# Mutations at the interface of a minibinder with an FkbM family methyltransferase

The target was an FkbM family methyltransferase from Pseudomonas aeruginosa. Its site comprised a β-strand and the surrounding helices and loops, including a stretch near the N-terminus.

Target sequence: MPFVSYAQNLEDVRLWRALKLFPRGFYIDVGANHPRIDSVTLAFYERGWRGINIEPLPHLHRELERERPEDLNLNLAIGEREGRATLYEMAASGLSTLDPELAGQRQAEGCTATPREVKVSTLDAICAAHVEGPIHFLKIDVEGLEGAVLRGL

Starting minibinder, 89 residues: DRRRRVIEGQRFERPDGRRVKIINSDARRRPGQPRPRVPVPLSDDPDNAGLVIVIKGEPRRVLRVIAALIRRLRADGFRRVDRDRAVIR

Predicted complex (target, then binder):
């Protein structure tokens, strides 16, 4: 049976080649973004895999909840400490960043960046609270997410 | 043409048998394109009974995150097992 790829650059194909002996598994998607467009995890969800989707933008989180009802969908960002941070949502692209220098750069280019307070947690805390078995893969999108901490691998 | 080291993925193991594989992708977002169907062969890779980590994004940020991840893995007792890397030069 062919594997249907949704990822932007075949990341899901590469993951599937490494993990294809697991008929079902568990993933964590840091910066999950859209549940379908360019999704690294949708191909696995359709195959019965389940996981945690972490997305700081509220409208994308709502789409994840609608399209991924059997996943755990968290409206927060991952960082080095629990707390709050300012997320800059870029109006023209729908992207977001926690990096104020990047947001200022885009504003200087004429893009509107709307500040938004978001909850921040650590990956260790999320795993401690919600993960009971093995994690088969972890996807980290680092555009605007720096300093992710992978304690307790 | 020119020789470039291709790092397809880095593998790490602990003495207790836990394994981690790191896959990096330097792909940038492109305008929405139709998704291709990709027939994937059933068995060209060895079994991976451990965690696979995909780090994707801008190349400098990806390298920084990978360096931090490797430091953490070494602190947790993992060591690199680099027997599957191909050099294309």
């Amino acid at each position: 049976m062919p594997f249907v790829s949704y990822a932007q650059n075949l990341e899901d194909v590469r993951l599937w080649r490494a993990l294809k002996l697991f008929p079902r598994g568990f993933y964590i998607d840091v910066g999950a973004n859209h549940p379908r467009i360019d999704s690294v995890t949708l191909a696995f969800y359709e195959r019965g895999w389940r996981g945690i989707n972490i997305e700081p933008l509220p409208h994308l989180h709502r789409e994840l909840e609608r399209e991924r009802p059997e996943d755990l969908n968290l409206n927060l960002a991952i960082g080095e400490r629990e707390g709050r941070a300012t997320l800059y949502e870029m109006a023209a692209s729908g992207l977001s960043t926690l990096d104020p220098e990047l947001a200022g750069q885009r504003q200087a280019e004429g893009c509107t960046a709307t500040p938004r307070e978001v909850k921040v947690s650590t990956l260790d805390a999320i795993c401690a609270a919600h993960v009971e078995g093995p994690i088969h893969f972890l996807k980290i999108d680092v555009e605007g997410l720096e300093g992710a901490v992978l304690r307790g691998l | 043409d020119r020789r470039r080291r291709v790092i397809e993925g880095q593998r790490f193991e602990r003495p207790d048998g836990r394994r981690v594989k790191i896959i990096n992708s330097d792909a940038r977002r492109r305008p929405g394109q139709p998704r291709p169907r990709v027939p994937v062969p059933l068995s060209d890779d060895p079994d991976n009974a451990g965690l696979v980590i995909v780090i994707k994004g801008e190349p400098r940020r990806v390298l920084r995150v990978i360096a931090a991840l490797i430091r953490r893995l070494r602190a947790d007792g993992f060591r690199r097992v680099d027997r599957d890397r191909a050099v294309i030069r």

All structures and changes in binding were computed by structure prediction, not measured in the laboratory.

In the starting model, binder V52, V54 and K56 paired through their backbones with target residues H136 to V142, and a binder helix lay against target V142, L150 and L153. Each design was made from and compared with the parent sequence, the best obtained up to that point. Residues belong to the binder unless marked as the target's.

## The helix and the paired strand

The first design, P41→D with R61→Y, was predicted to be tolerated, and the parent sequence was retained. R61, on the helix, had formed salt bridges with target D99 and E146 and rested on target V142. Tyrosine lay against target L102 instead, while E58 gained a salt bridge to target R106, which may have offset the loss. Loop position 41 gave up only a marginal contact with target R17.

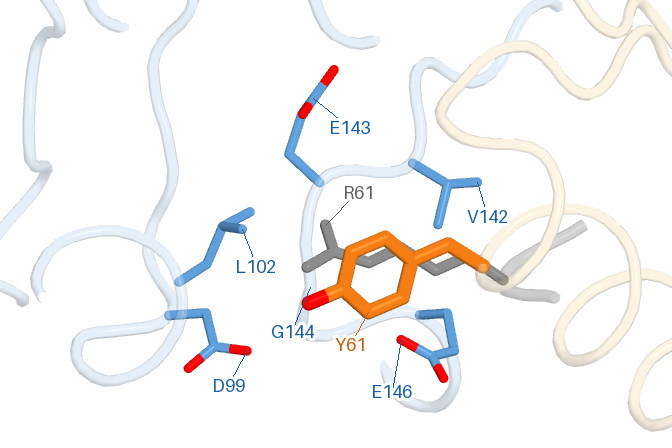
R61→Y, with the old side chain in gray, the new one in orange, and target residues including D99, L102, V142 and E146 in blue. Throughout, dashed lines are the polar contacts of just the one model drawn; the text goes by what most predictions agree on, which may be fewer bonds.

With R35→A, E58→A, L69→M and L73→S, the modelled interface deteriorated sharply. The binder could not be placed reliably, so only the former contacts were informative. Loop residues R35 and E58 had been peripheral, whereas L69 had rested on target L150 and L153, and L73 on target L153. A small polar serine plausibly suited this leucine patch poorly, although no mutation was isolated.

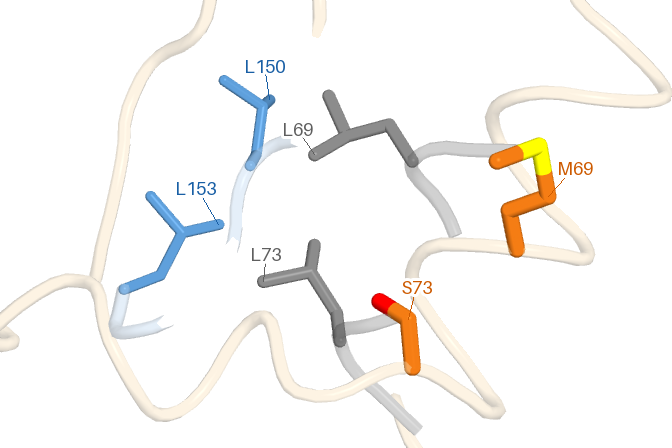
L69→M and L73→S, overlaid on the parent pose, with target L150 and L153.

The combination of V52→G, G57→D, D76→E and F78→Y was predicted to be severely damaging. G52 kept the backbone hydrogen bonds to target H136 and L138 but lost valine's packing against target L15 and L19. D57 came to rest on target V142, to which K56 lost its backbone bond; E76 and Y78 made no persistent contact. Glycine removes hydrophobic surface and makes strands more flexible, so V52→G was a likely but unproven cause.

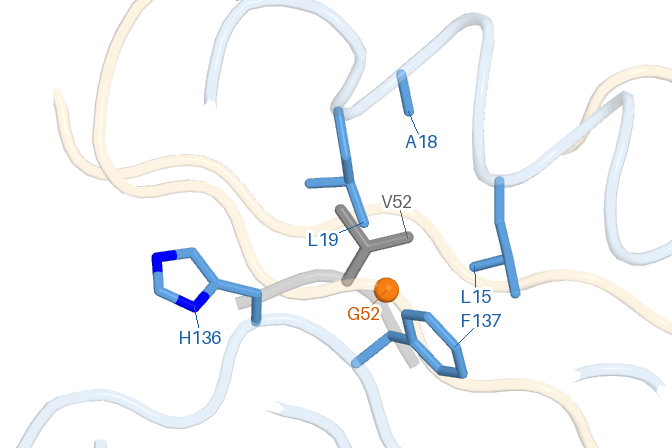
V52→G with target L15, A18, L19, H136 and F137.

A design carrying I23→P, V38→A, K56→A and L73→Y showed a large deterioration of the modelled interface and had no dependable binding geometry. In the parent, K56 had formed a salt bridge with target E11, I23 had lain against target R14, L73 had met target L153, and V38 had grazed target F3 and S5. Alanine cannot supply the salt bridge, and proline removes a backbone hydrogen-bond donor from a strand. Either could have contributed, as could the bulkier tyrosine.

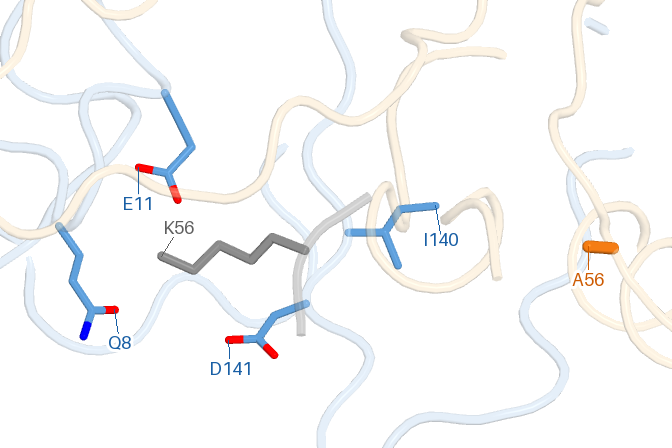
K56→A, overlaid on the parent pose, with target Q8, E11, I140 and D141.

## Polar contacts around the strand

S25→A together with R72→A left the modelled interface essentially unchanged and was not carried forward. Strand residue 25 lost its hydrogen bond to target E11 but stayed against it. On the helix, packing against target R151 gave way to a faint contact with target L150. Hydrogen bonds from R35 and R61 to the target backbone appeared, so the losses may have been minor or compensated.

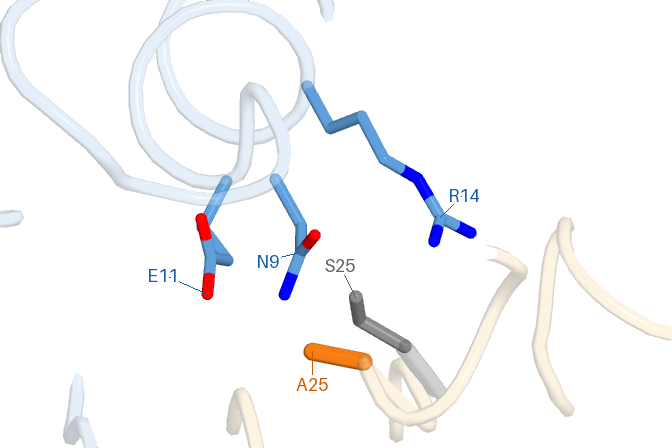
S25→A with target N9, E11 and R14.

The mutations S25→L, V38→D, V40→A and E58→R were predicted to be tolerated, without displacing the parent sequence. E58 had only skirted target E143; arginine formed a salt bridge with it and reached target L102, but also approached the like charge of target R106. L25 stayed against target E11 without serine's hydrogen bond. Positions 38 and 40 disengaged, the latter from target F3 and V13, and the binder shifted. Gains and losses appeared to cancel.

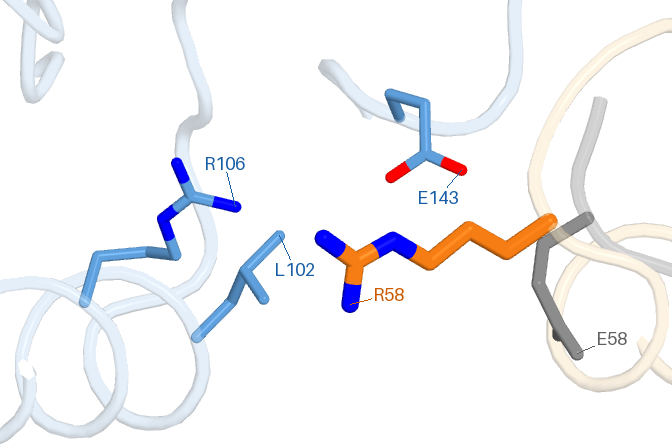
E58→R with target L102, R106 and E143.

R30→K, L42→E, D45→G and R61→A were jointly predicted to be neutral, and the parent sequence stood. E42 replaced a backbone hydrogen bond to target K20 with a salt bridge, while A61 gave up the salt bridges to target D99 and E146. Loop positions 30 and 45 had little contact before or after. Taken with the tyrosine variant, this suggested that the charge at position 61 was dispensable.

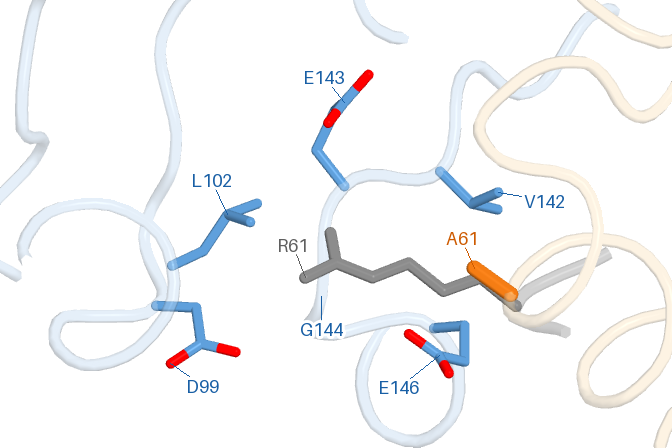
R61→A with target residues including D99, V142 and E146.

## Loops and strands facing the target's N-terminal region

The single mutation G50→D was predicted to be advantageous and entered the parent sequence. In the loop preceding the paired strand, glycine had lightly contacted target L19 and H136, and aspartate was similarly loose against target F22, I135 and H136. Neighbouring A49 gained a backbone hydrogen bond with target A18, although I53 lost its packing on target L138. Aspartate may have restrained the loop in a useful conformation; its own contacts did not explain the gain.

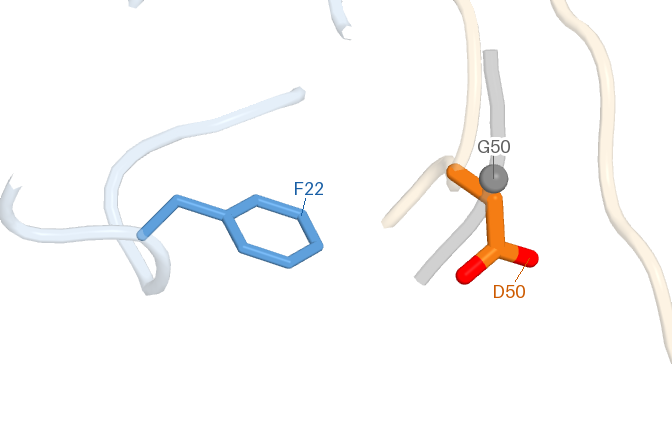
G50→D with target F22.

When G9→S and P36→R were added, the modelled interface improved, and both were carried forward. Neither strand position had previously held a stable contact. S9 now hydrogen-bonded to target R14, while R36 paired its backbone with target S5 and lay against target L10. Proline lacks the amide hydrogen used in such pairing, which may explain the new bond. R5 and I7 also engaged target N9 and E11, respectively. The effects of the two mutations could not be separated.

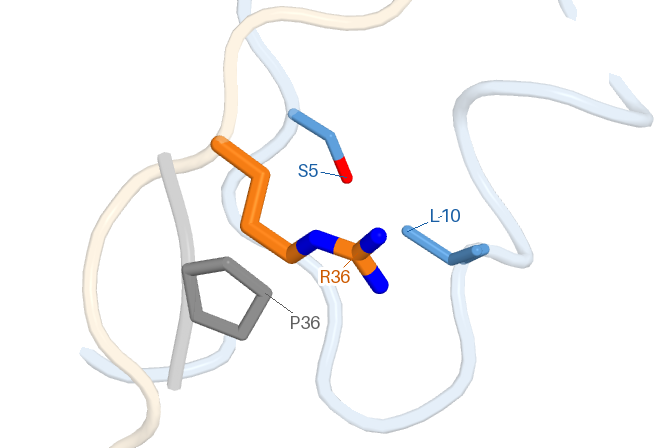
P36→R with target S5 and L10.

The design with S9→G, I23→V, R36→I and V40→L was predicted to be damaging. Reverting position 9 removed the hydrogen bond to target R14, the shorter V23 scarcely reached that residue, and I7 lost its packing there too. L40 retained target W16 but not target F3. Because I36 preserved arginine's contacts with target S5 and L10, the loosening around target R14 was the more plausible explanation.

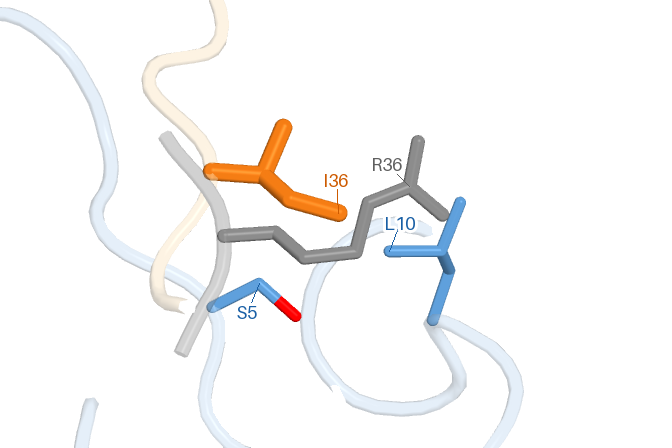
R36→I with target S5 and L10.

P34→R alone was predicted to be tolerated but was not adopted. Neither proline nor arginine at this loop position engaged the target consistently, which probably explains why so large a chemical change mattered so little.

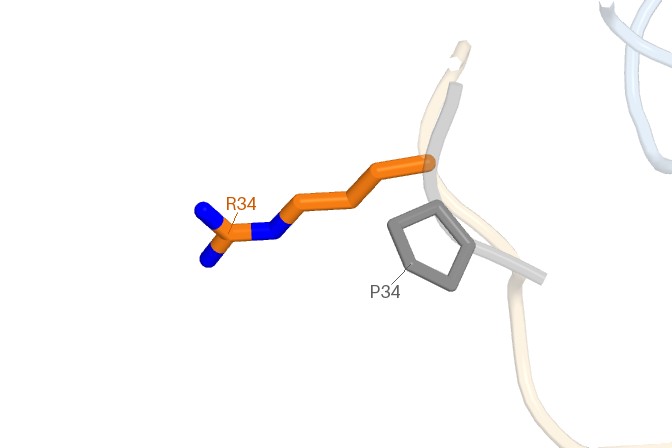
P34→R, with no target residue near enough to be drawn.

## The entry to the paired strand

After the loop mutations D44→N and A49→R, the modelled interface deteriorated. Position 44 merely exchanged a slight contact with target L21 for one with target K20. R49, however, lost alanine's backbone hydrogen bond with target A18 and only brushed target F22. A long side chain may have prevented the close approach of the backbones, although this mutation was not tested alone.

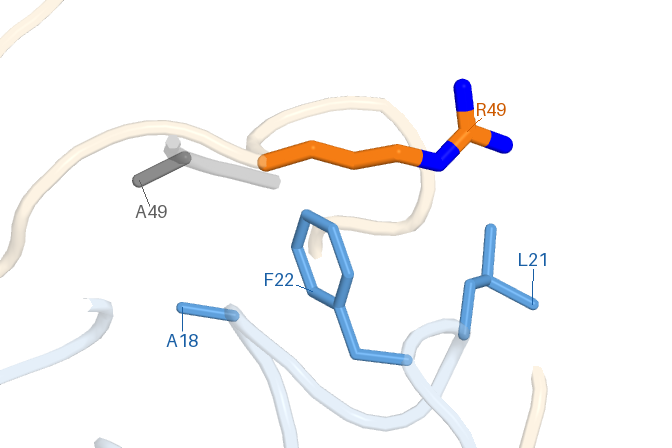
A49→R with target A18, L21 and F22.

D50→Y, made on its own, was predicted to be damaging. Aspartate had lain loosely among target L19, F22, I135 and H136, whereas tyrosine kept only a glancing contact with target I135, and K56 lost its packing against target E11. The aromatic ring evidently found no useful seat, despite the hydrophobic residues nearby.

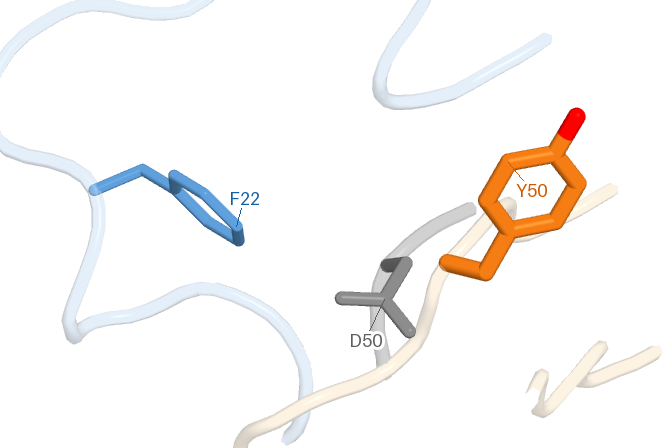
D50→Y with target F22.

Combining R36→L, N48→K, A49→M and V52→I made the modelled interface deteriorate greatly. I52 reproduced valine's contacts, and L36 kept the backbone bond with target S5 while losing target L10. In the loop, K48 lost asparagine's packing against target L21, and M49 lost the backbone bond with target A18. This again suggested that position 49 accommodated long side chains poorly, though the other mutations may have shared responsibility.

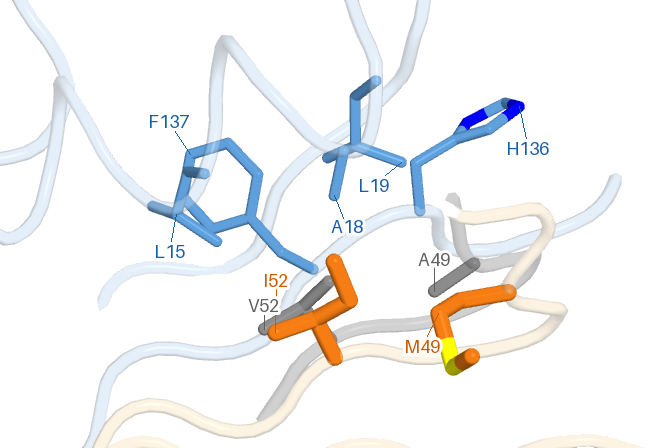
V52→I and A49→M with target L15, A18, L19, H136 and F137.

The single mutation D50→K was predicted to be strongly damaging. Lysine retained light contacts with target I135 and H136 and lost those with target L19 and F22, too small a change to explain the result. With aspartate favored over glycine and tyrosine, and lysine faring very poorly, a preference for negative charge was a reasonable inference, although no salt bridge was seen here.

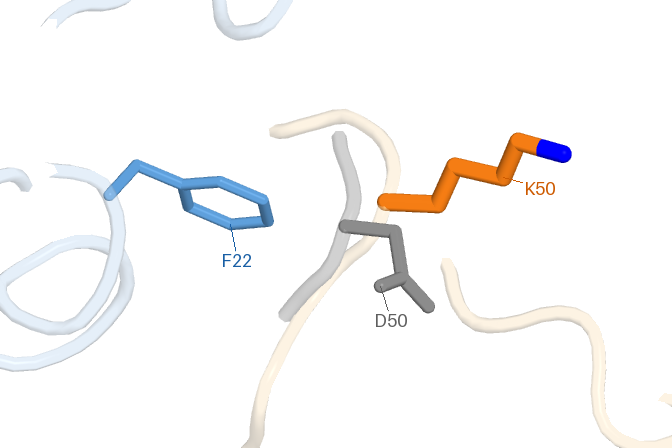
D50→K with target F22.

D47→R, N48→R, L51→F and D76→R were together predicted to be advantageous and were adopted. On the paired strand, L51 had only grazed target I135, H136 and F137; phenylalanine packed against these and target L138, as might be expected of a broad ring on a largely hydrophobic surface. R48 maintained the contact with target L21, R76 just reached target L153, and R47 lay near the like charge of target R17. Elsewhere, R28 gained a salt bridge with target D38. F51 offered the clearest explanation, but its contribution was not isolated.

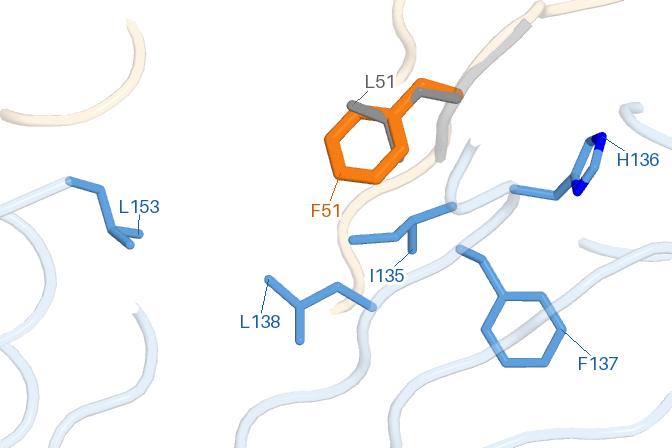
L51→F with target I135, H136, F137, L138 and L153.

## The interface as a whole

This last design was the best overall, and its modelled interface was confidently placed and greatly improved over the start. It carried G9→S, P36→R, D47→R, N48→R, G50→D, L51→F and D76→R.

Final sequence: DRRRRVIESQRFERPDGRRVKIINSDARRRPGQPRRRVPVPLSDDPRRADFVIVIKGEPRRVLRVIAALIRRLRARGFRRVDRDRAVIR

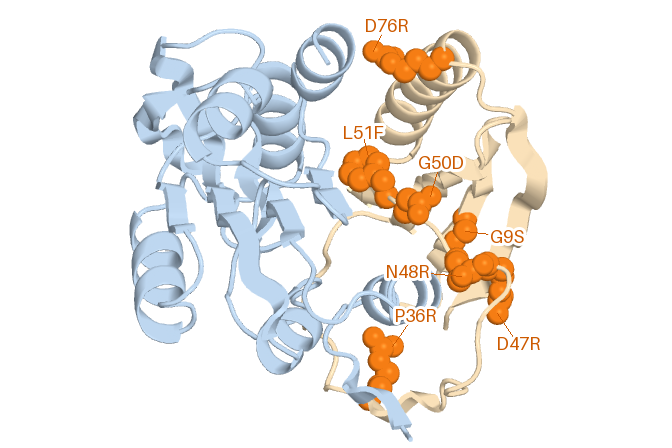
The final complex, with the target in pale blue, the binder in pale orange, and side chains that differ from the start as orange spheres.

The predictions favored a binder strand paired with target H136 to V142, carrying an aromatic ring at 51, branched hydrophobic residues at 52 and 54 against target L15, and lysine at 56 opposite target E11. In the preceding loop they favored aspartate at 50 and a small residue at 49, whose backbone could reach target A18. Along the target's N-terminal region, the preferred designs had a residue able to pair its backbone at 36, arginine in the best case, with serine at 9 and isoleucine at 23 meeting target R14. They also retained the helix leucines at 69 and 73.

The clearest residues to avoid were lysine and tyrosine at 50, each tested alone. Glycine at 52, long side chains at 49, proline at 23, alanine at 56, and serine or tyrosine at 73 were suspect, but occurred only alongside other mutations. Positions 25, 34, 61 and 72 accepted the substitutions tried, and designs adding peripheral salt bridges at 42 or 58 brought no net gain in predicted binding.